# Mutating an antibody Fv against an Arm DNA-binding domain-containing protein

The target is an Arm DNA-binding domain-containing protein from an unclassified *Mucilaginibacter*.

Target sequence: MKTSQSFRVYFTIKSDKAKDGRAPLYAAVTVNKEKAFIALKQQISLSIWDFGKGAAKGTRDESRTVNAYLDEVRLSLGNCYKELLLKG

Starting Fv, numbered sequentially along each chain: VH: EVQLVESGGGLVQPGGSLRLSCAASGFTFSDTSTHWVRQAPGKGLEWVARINPDSGNTNYADSVKGRFTISADTSKNTAYLQMNSLRAEDTAVYYCARERDDDYYSNMAYWGQGTLVTVSS VL: DIQMTQSPSSLSASVGDRVTITCRASQDIIFLLAWYQQKPGKAPKLLIYSADSLESGVPSRFSGSGSGTDFTLTISSLQPEDFATYYCQQGQGGTWTFGQGTKVEIK

Computed backbone of the complex, before any changes:
């Protein structure tokens, strides 16, 4: 079991890899000082992305679908981390 | 060894045009961004433009949008900055810089030595 | 655009001093923050990437820390070759921005 206290998940898109106004989505995960990016295999419209919040902006159907997906990913990653702590 | 060599700087009058080149060696242009960064005399660094040669995606600082165009020719391992409608405030050393391959960190690991552009009457 | 604010703009220090430079982002950039060193007449040189990762060939007296919006570059024992200007930089959000720079001078 690790004694570490730090686990964070952020979402971002890589705008320099955008094609047709859509960019690949990633989860950036930190565990203490270790960092990793996980490709989520989704393409997100640049026009709806809020970089400061790490989420889609507004309440349109597309944005709500994206944000629901982000919620599912965050929950899944959090559960994996909790399971690893318990196996410790 | 990775090297970037800028060329094409010089003296130009306001309203004129100039094309800068960034020749690369020791690597091939790929799915990593190449940047132009400028530094006016006695001032700090200012990002100007970026191109990802695989996606074709470009972006520009607000101060140069509509006047500058970044491009790349992967067959020549060369990036270009076409500068039009030049102004006195565009006077600077222009650096070519490149991200490391497969790097998500959005930082510039390789730099050229710069080429001077002077815009003056 | 994400604004990067460095502090201080300049400082005077002696060889052997511990030097700390800060950088604040106007919005969360997670850990996507780099530090560069630039000497007069030379191109910038990457020192730190990912906020706290030391670039190959950079002396261990350089270190970085921070995440989110507040970041720090530390030189634990200043050497004569460390007198230079230091810049932070972010690339999240589709544009790249630098701090205004911090000049480290001999006292």
């Amino acid at each position: 079991m690790k004694t570490s206290q730090s686990f964070r998940v952020y979402f971002t898109i890589k705008s320099d890899k955008a094609k047709d106004g859509r960019a690949p989505l990633y989860a950036a995960v930190t565990v203490n000082k270790e960092k990793a990016f996980i490709a989520l295999k989704q393409q997100i419209s640049l026009s709806i992305w809020d970089f400061g919040k790490g989420a889609a902006k507004g309440t349109r159907d597309e944005s709500r679908t994206v944000n629901a997906y982000l919620d599912e990913v965050r929950l899944s990653l959090g559960n994996c981390y909790k399971e690893l702590l318990l196996k410790g | 060894e990775v090297q970037l060599v800028e060329s094409g700087g010089g003296l130009v009058q306001p309203g004129g045009s100039l094309r800068l080149s960034c020749a690369a060696s020791g690597f091939t242009f790929s799915d990593t961004s190449t940047h132009w960064v400028r530094q006016a005399p006695g001032k700090g660094l200012e990002w100007v433009a970026r191109i990802n040669p695989d996606s074709g995606n470009t972006n520009y600082a607000d101060s140069v949008k509509g006047r500058f165009t970044i491009s790349a020719d992967t067959s020549k391992n060369t990036a270009y900055l076409q500068m039009n409608s030049l102004r006195a405030e565009d006077t600077a050393v222009y650096y070519c810089a490149r991200e490391r391959d497969d790097d998500y960190y959005s930082n510039m690991a390789y730099w050229g030595q710069g080429t001077l552009v002077t815009v003056s009457s | 655009d994400i604004q990067m604010t460095q502090s201080p703009s300049s400082l005077s220090a002696s060889v052997g001093d511990r030097v700390t430079i800060t950088c604040r982002a106007s919005q969360d950039i997670i850990f996507l923050l780099a530090w560069y060193q630039q000497k007069p007449g030379k191109a910038p040189k990457l020192l730190i990437y990912s906020a706290d990762s030391l670039e190959s060939g950079v002396p261990s007296r350089f270190s970085g820390s921070g995440s989110g919006t507040d970041f720090t570059l530390t030189i634990s024992s200043l050497q004569p070759e460390d007198f230079a200007t230091y810049y932070c930089q972010q690339g999240q959000g589709g544009t790249w921005t630098f701090g205004q720079g911090t000049k480290v001078e001999i006292k």

None of these antibodies has been made or assayed, so every structure and binding effect is a prediction.

## Design 1: light-chain L32W

Light-chain L32W is predicted to be deleterious. The leucine, in CDR-L1, rests against target F37, whereas the tryptophan variant cannot be placed reliably on the target. The indole may be too large, but there are no new contacts to judge by. The starting Fv remains the incumbent.

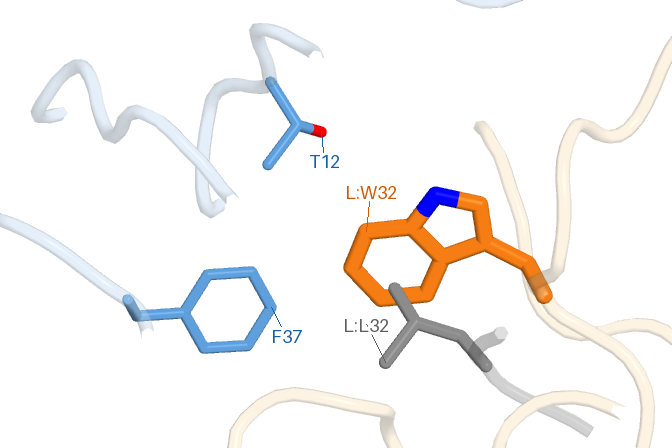
Light-chain L32W with target T12 and F37, showing the old side chain in gray, the new in orange and target residues in blue. In every panel, a dashed line is a polar contact in that particular model; the text follows the consensus of the predictions, so the two can differ.

## Design 2: light-chain I30V and S50R

With light-chain I30V and S50R together, predicted affinity is much lower. In the incumbent, I30 touches target Y10, and S50 in CDR-L2 lies against target K35. An arginine could repel that lysine, but the variant's binding geometry is uncertain and neither mutation can be singled out. Both are dropped.

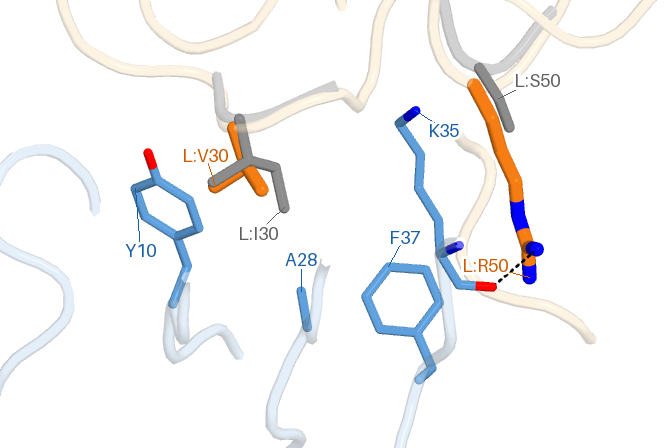
Light-chain I30V and S50R with target Y10, A28, K35 and F37.

## Design 3: light-chain G94L

Light-chain G94L is predicted to be beneficial and gives a new incumbent. The CDR-L3 glycine only grazes target S15, while leucine reaches target L46 and F51. Covering these hydrophobic side chains probably explains the gain. Elsewhere, heavy-chain N52 adds a hydrogen bond to target D16, and heavy-chain S106 loses its bond to target K14.

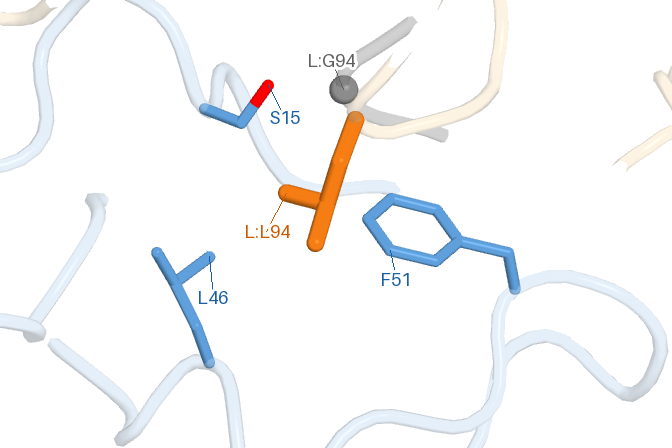
Light-chain G94L with target S15, L46 and F51.

## Design 4: light-chain F31M

Light-chain F31M lowers predicted affinity. The CDR-L1 phenylalanine spreads across the target's strands, touching Y10, A28, T30, K35 and F37; methionine retains only Y10 and K35. A flexible thioether seems a poor substitute for a broad, rigid ring here, even though heavy-chain D54 gains a salt bridge to target K19. Phenylalanine stays.

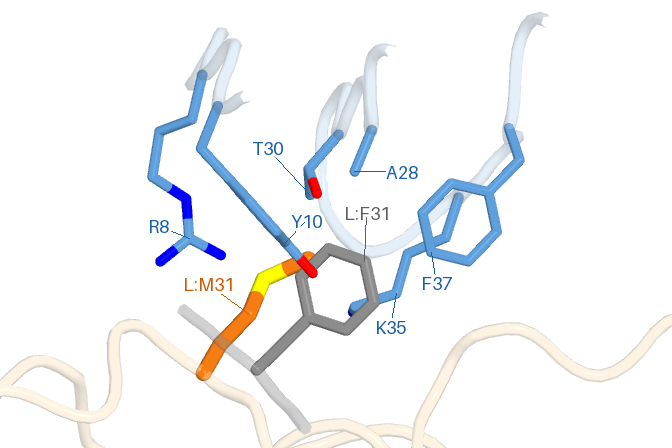
Light-chain F31M with target Y10, A28, T30, K35 and F37.

## Design 5: heavy-chain S33I

Heavy-chain S33I is predicted to be deleterious and is not kept. The CDR-H1 serine hydrogen-bonds to target D16, whereas isoleucine merely sits against it, probably crowding a carboxylate without offering a donor. Target K17 also changes salt-bridge partners, from heavy-chain D31 to heavy-chain D103.

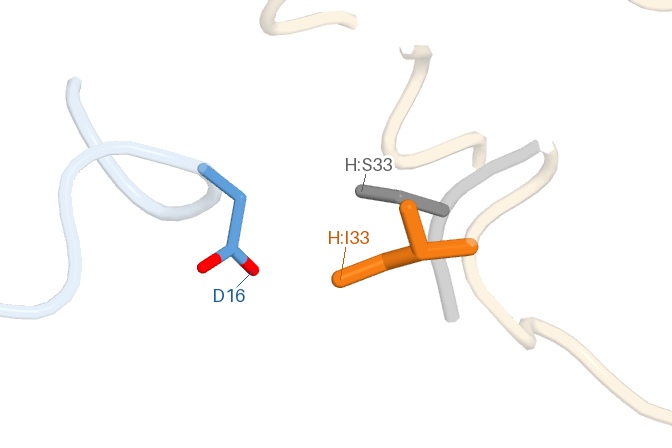
Heavy-chain S33I with target D16.

## Design 6: heavy-chain N57S and Y104L

Heavy-chain N57S and Y104L together give higher predicted affinity, and both enter the incumbent. In CDR-H2, serine keeps the asparagine's contact with target D16 and adds a hydrogen bond to the backbone of target S15. In CDR-H3, leucine preserves the tyrosine's contacts with target K14 and F37, adds target Y26, and bonds to K14 through its own backbone. The smaller side chains may let both loops settle closer, though this design alone cannot divide the credit.

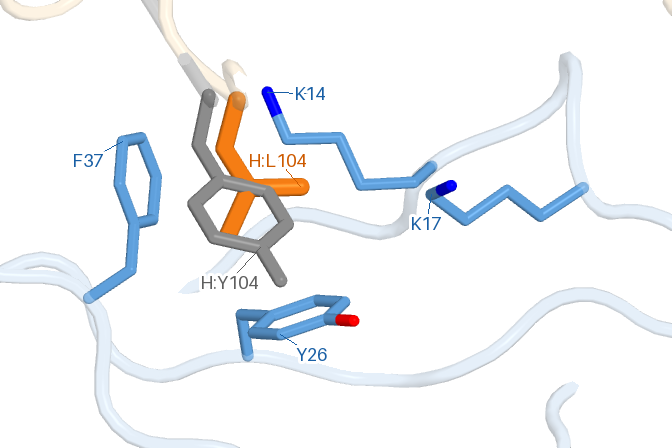
Heavy-chain Y104L with target K14, K17, Y26 and F37.

## Design 7: heavy-chain N52Y and light-chain I30F

Combining heavy-chain N52Y with light-chain I30F is predicted to be strongly deleterious. Tyrosine touches target D16 and K17 but gives up the asparagine's hydrogen bond to the D16 backbone, and nearby heavy-chain S55 loses its hold on the same loop. Phenylalanine extends the isoleucine's contact with target Y10 to R8 and A28. The added surface apparently cannot offset a disturbed CDR-H2, although either mutation could contribute to the loss. The incumbent stands.

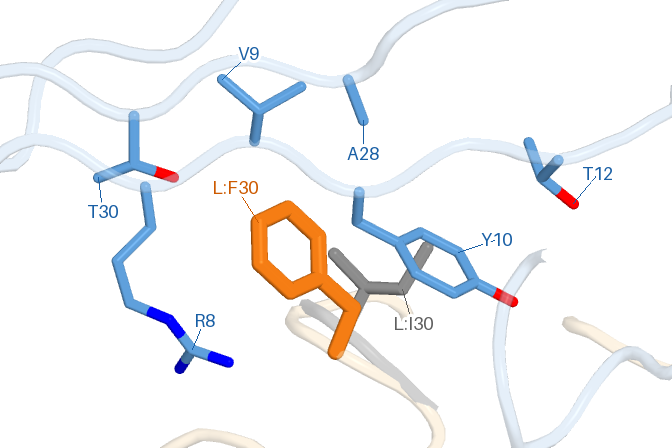
Light-chain I30F with target R8, Y10, T12 and A28.

## Design 8: heavy-chain S106Y and light-chain F31Q

With heavy-chain S106Y and light-chain F31Q, predicted affinity is far lower, so neither is kept. Where the serine hardly reaches target K14, tyrosine lies against it and hydrogen-bonds to the backbone of target I13. Glutamine, however, trades the phenylalanine's contacts with target A28, K35 and F37 for a hydrogen bond to target R8. Losing the ring is a plausible cause, given design 4, but the tyrosine's own effect is unknown.

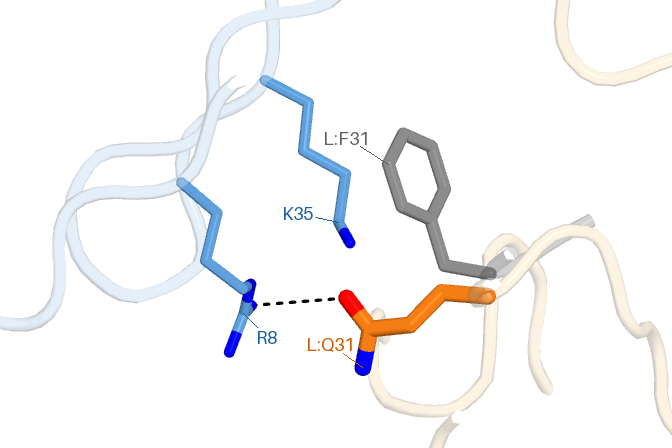
Light-chain F31Q with target R8 and K35, the previous binder superimposed on the new pose.

## Design 9: heavy-chain N52H and light-chain F31D

Heavy-chain N52H plus light-chain F31D is predicted to be strongly deleterious, leaving the incumbent in place. The pair removes both the amide that bonds to the backbone of target D16 and the ring that covers target A28, K35 and F37. A carboxylate would seem ill suited to covering alanine and phenylalanine, but no trustworthy complex emerges to show what either replacement does.

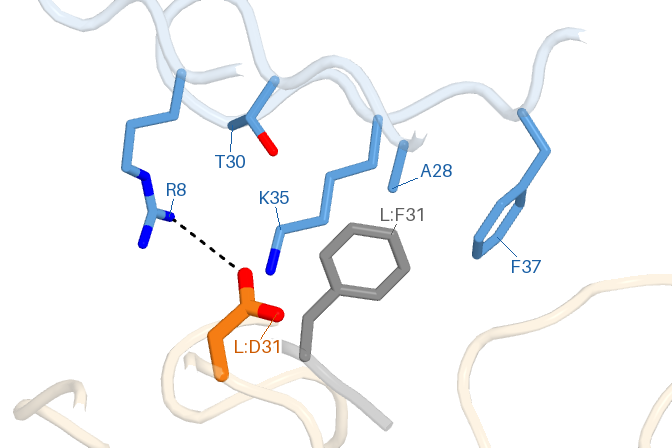
Light-chain F31D with target R8, A28, T30, K35 and F37.

## Design 10: light-chain Q92N

Light-chain Q92N is predicted to be beneficial and is carried forward. The shorter CDR-L3 amide keeps the hydrogen bonds to target T12 and the backbone of target F51, while giving up its packing against F51. Backbone atoms of light-chain G93 and heavy-chain D31 gain hydrogen bonds to target S15 and K17, respectively. Asparagine may make the same polar contacts with less flexibility to lose, while seating its loop better.

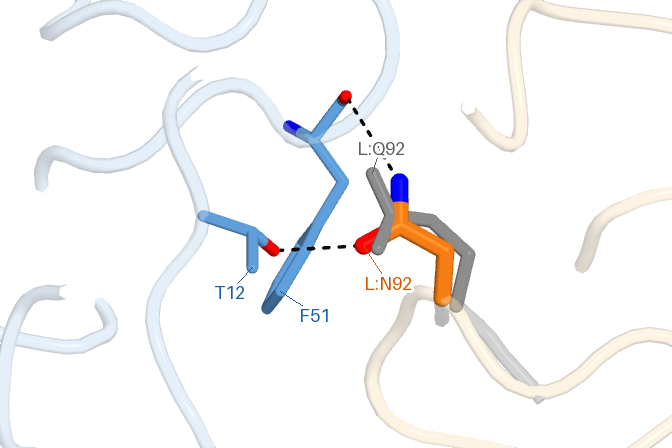
Light-chain Q92N with target T12 and F51.

## Design 11: heavy-chain N52Y and light-chain N92I

Pairing heavy-chain N52Y with light-chain N92I sharply lowers predicted affinity, and both are discarded. Tyrosine again touches target D16 and K17 without the bond to the D16 backbone, while heavy-chain S55 loses its own bond there and heavy-chain D31 loses its salt bridge to K17. Isoleucine cannot reproduce the amide's hydrogen bonds and only brushes target T12 and F51. Polar anchoring suffers on both chains, so the cost may well be shared.

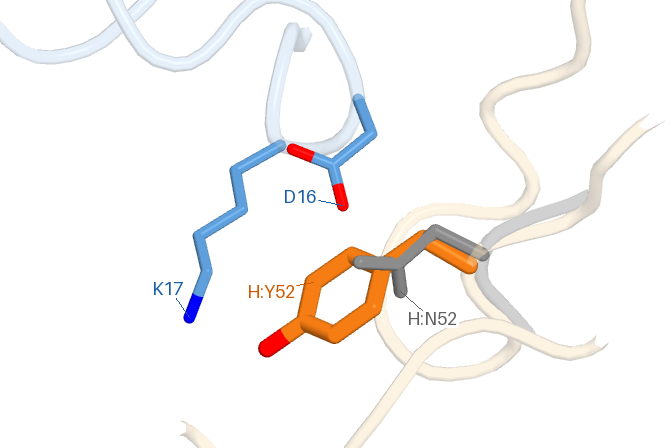
Heavy-chain N52Y with target D16 and K17.

## Design 12: light-chain I30F

On its own, light-chain I30F is predicted to be deleterious. The incumbent's isoleucine now fits against target Y10, T12 and A28, whereas phenylalanine meets only Y10. A compact, branched side chain appears to suit this surface better, which suggests that the ring also contributes to the loss in design 7. Isoleucine stays.

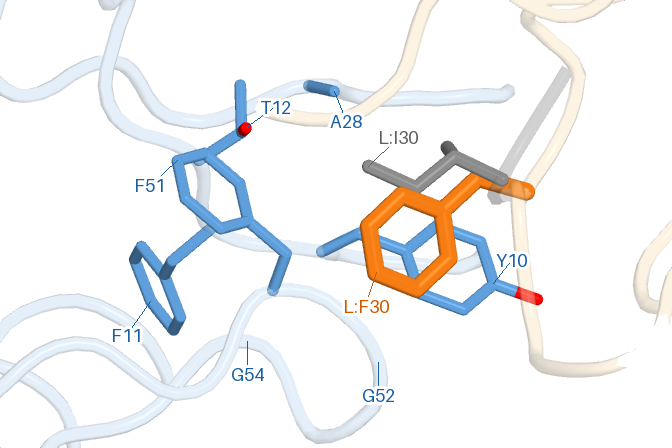
Light-chain I30F with target Y10, T12, A28 and F51.

## Design 13: heavy-chain L104Y

The reversion heavy-chain L104Y gives lower predicted affinity and is dropped. Tyrosine keeps the backbone hydrogen bond to target K14 and the contacts with target Y26 and F37, but no longer nestles against the lysine. Light-chain S50 also parts from target K35. This isolates a benefit of leucine, probably one of side-chain fit, since the backbone bond survives the reversion.

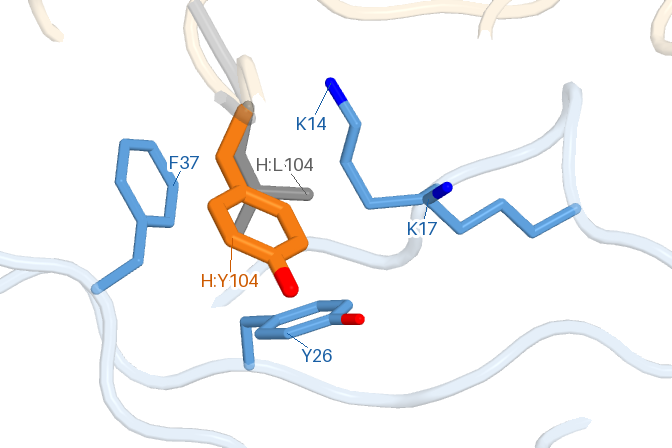
Heavy-chain L104Y with target K14, K17, Y26 and F37.

## Design 14: light-chain L32V

Light-chain L32V is predicted to be deleterious. Valine scarcely reaches target F37, which leucine contacts, and light-chain N92 loses its hydrogen bond to the backbone of target F51. With tryptophan also unfavorable, this position seems to need leucine's reach without much extra bulk. The incumbent is unchanged.

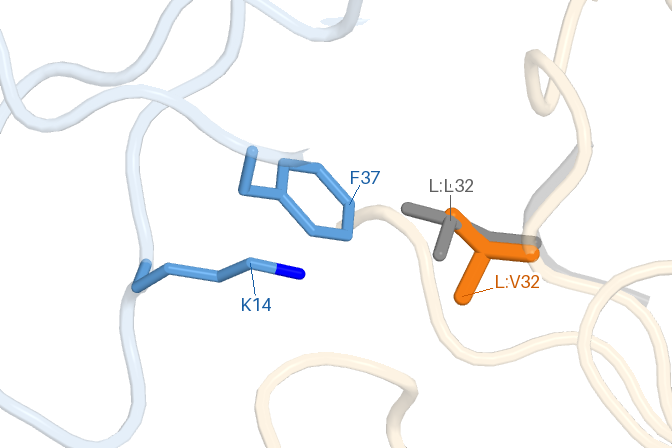
Light-chain L32V with target K14 and F37.

## Design 15: heavy-chain L104I

For heavy-chain L104I, predicted affinity is lower, so leucine remains. Isoleucine still touches target K14, Y26 and F37, but the backbone hydrogen bond to K14 disappears, and the lysine instead engages heavy-chain E99 and S106. Branching beside the backbone may shift the loop. Taken with the tyrosine result, this suggests that both close packing and backbone geometry matter here.

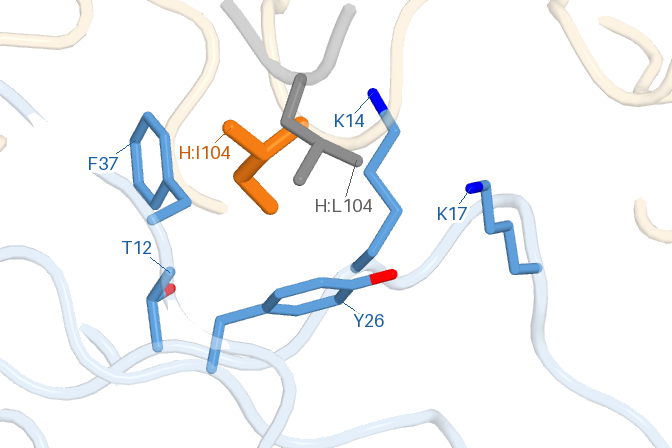
Heavy-chain L104I with target K14, Y26 and F37.

## Design 16: heavy-chain S57N and light-chain I30F

Heavy-chain S57N with light-chain I30F is predicted to be strongly deleterious, and the incumbent holds. Asparagine exchanges the serine's bond to the target backbone at S15 for bonds at D16 and A18. Phenylalanine again keeps only target Y10, and light-chain L32 loses target F37. Because the pair fares worse than I30F alone, serine appears preferable at heavy-chain 57, at least in this setting, despite the asparagine's new bonds.

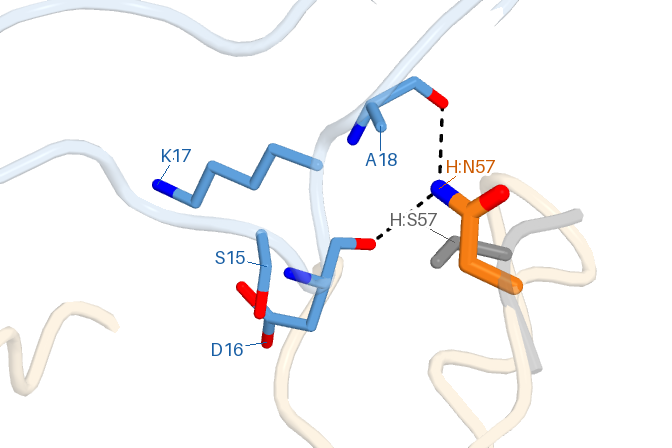
Heavy-chain S57N with target S15, D16, K17 and A18.

## The resulting Fv

The best of the run is design 10, which carries heavy-chain N57S and Y104L with light-chain Q92N and G94L. Its predicted affinity is much higher than that of the starting Fv, and its interface is modelled with confidence.

Final sequence: VH: EVQLVESGGGLVQPGGSLRLSCAASGFTFSDTSTHWVRQAPGKGLEWVARINPDSGSTNYADSVKGRFTISADTSKNTAYLQMNSLRAEDTAVYYCARERDDDLYSNMAYWGQGTLVTVSS VL: DIQMTQSPSSLSASVGDRVTITCRASQDIIFLLAWYQQKPGKAPKLLIYSADSLESGVPSRFSGSGSGTDFTLTISSLQPEDFATYYCQQGNGLTWTFGQGTKVEIK

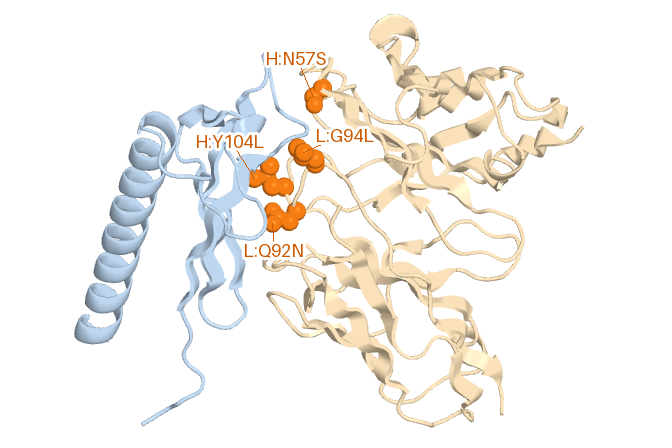
The whole final complex, with the target in pale blue, the binder in pale orange and side chains that differ from the start as orange spheres.

## What this target wants from a binder

On the target's strands, around Y10, Y26, A28 and F37, the predictions favor closely fitted hydrophobic side chains: branched light-chain I30, aromatic light-chain F31, and leucines at light-chain 32 and heavy-chain 104. Light-chain L94 extends this coverage to target F51, while the short amide of light-chain N92 bonds to target T12 and the F51 backbone.

Along the target's S15 to K19 loop, they favor small hydrogen-bonding residues: heavy-chain S33 and, on the evidence of paired mutations, heavy-chain N52 and S57. Salt bridges from heavy-chain D31 to target K17 and from light-chain D52 to target K35 are also part of the modelled interface, though neither position is varied.

The predictions argue against bulky or nonpolar replacements beside target D16, against removing the ring at light-chain 31, and against aromatics at light-chain 30, light-chain 32 or heavy-chain 104. At those last two positions, even a change from leucine to a beta-branched relative lowers predicted affinity.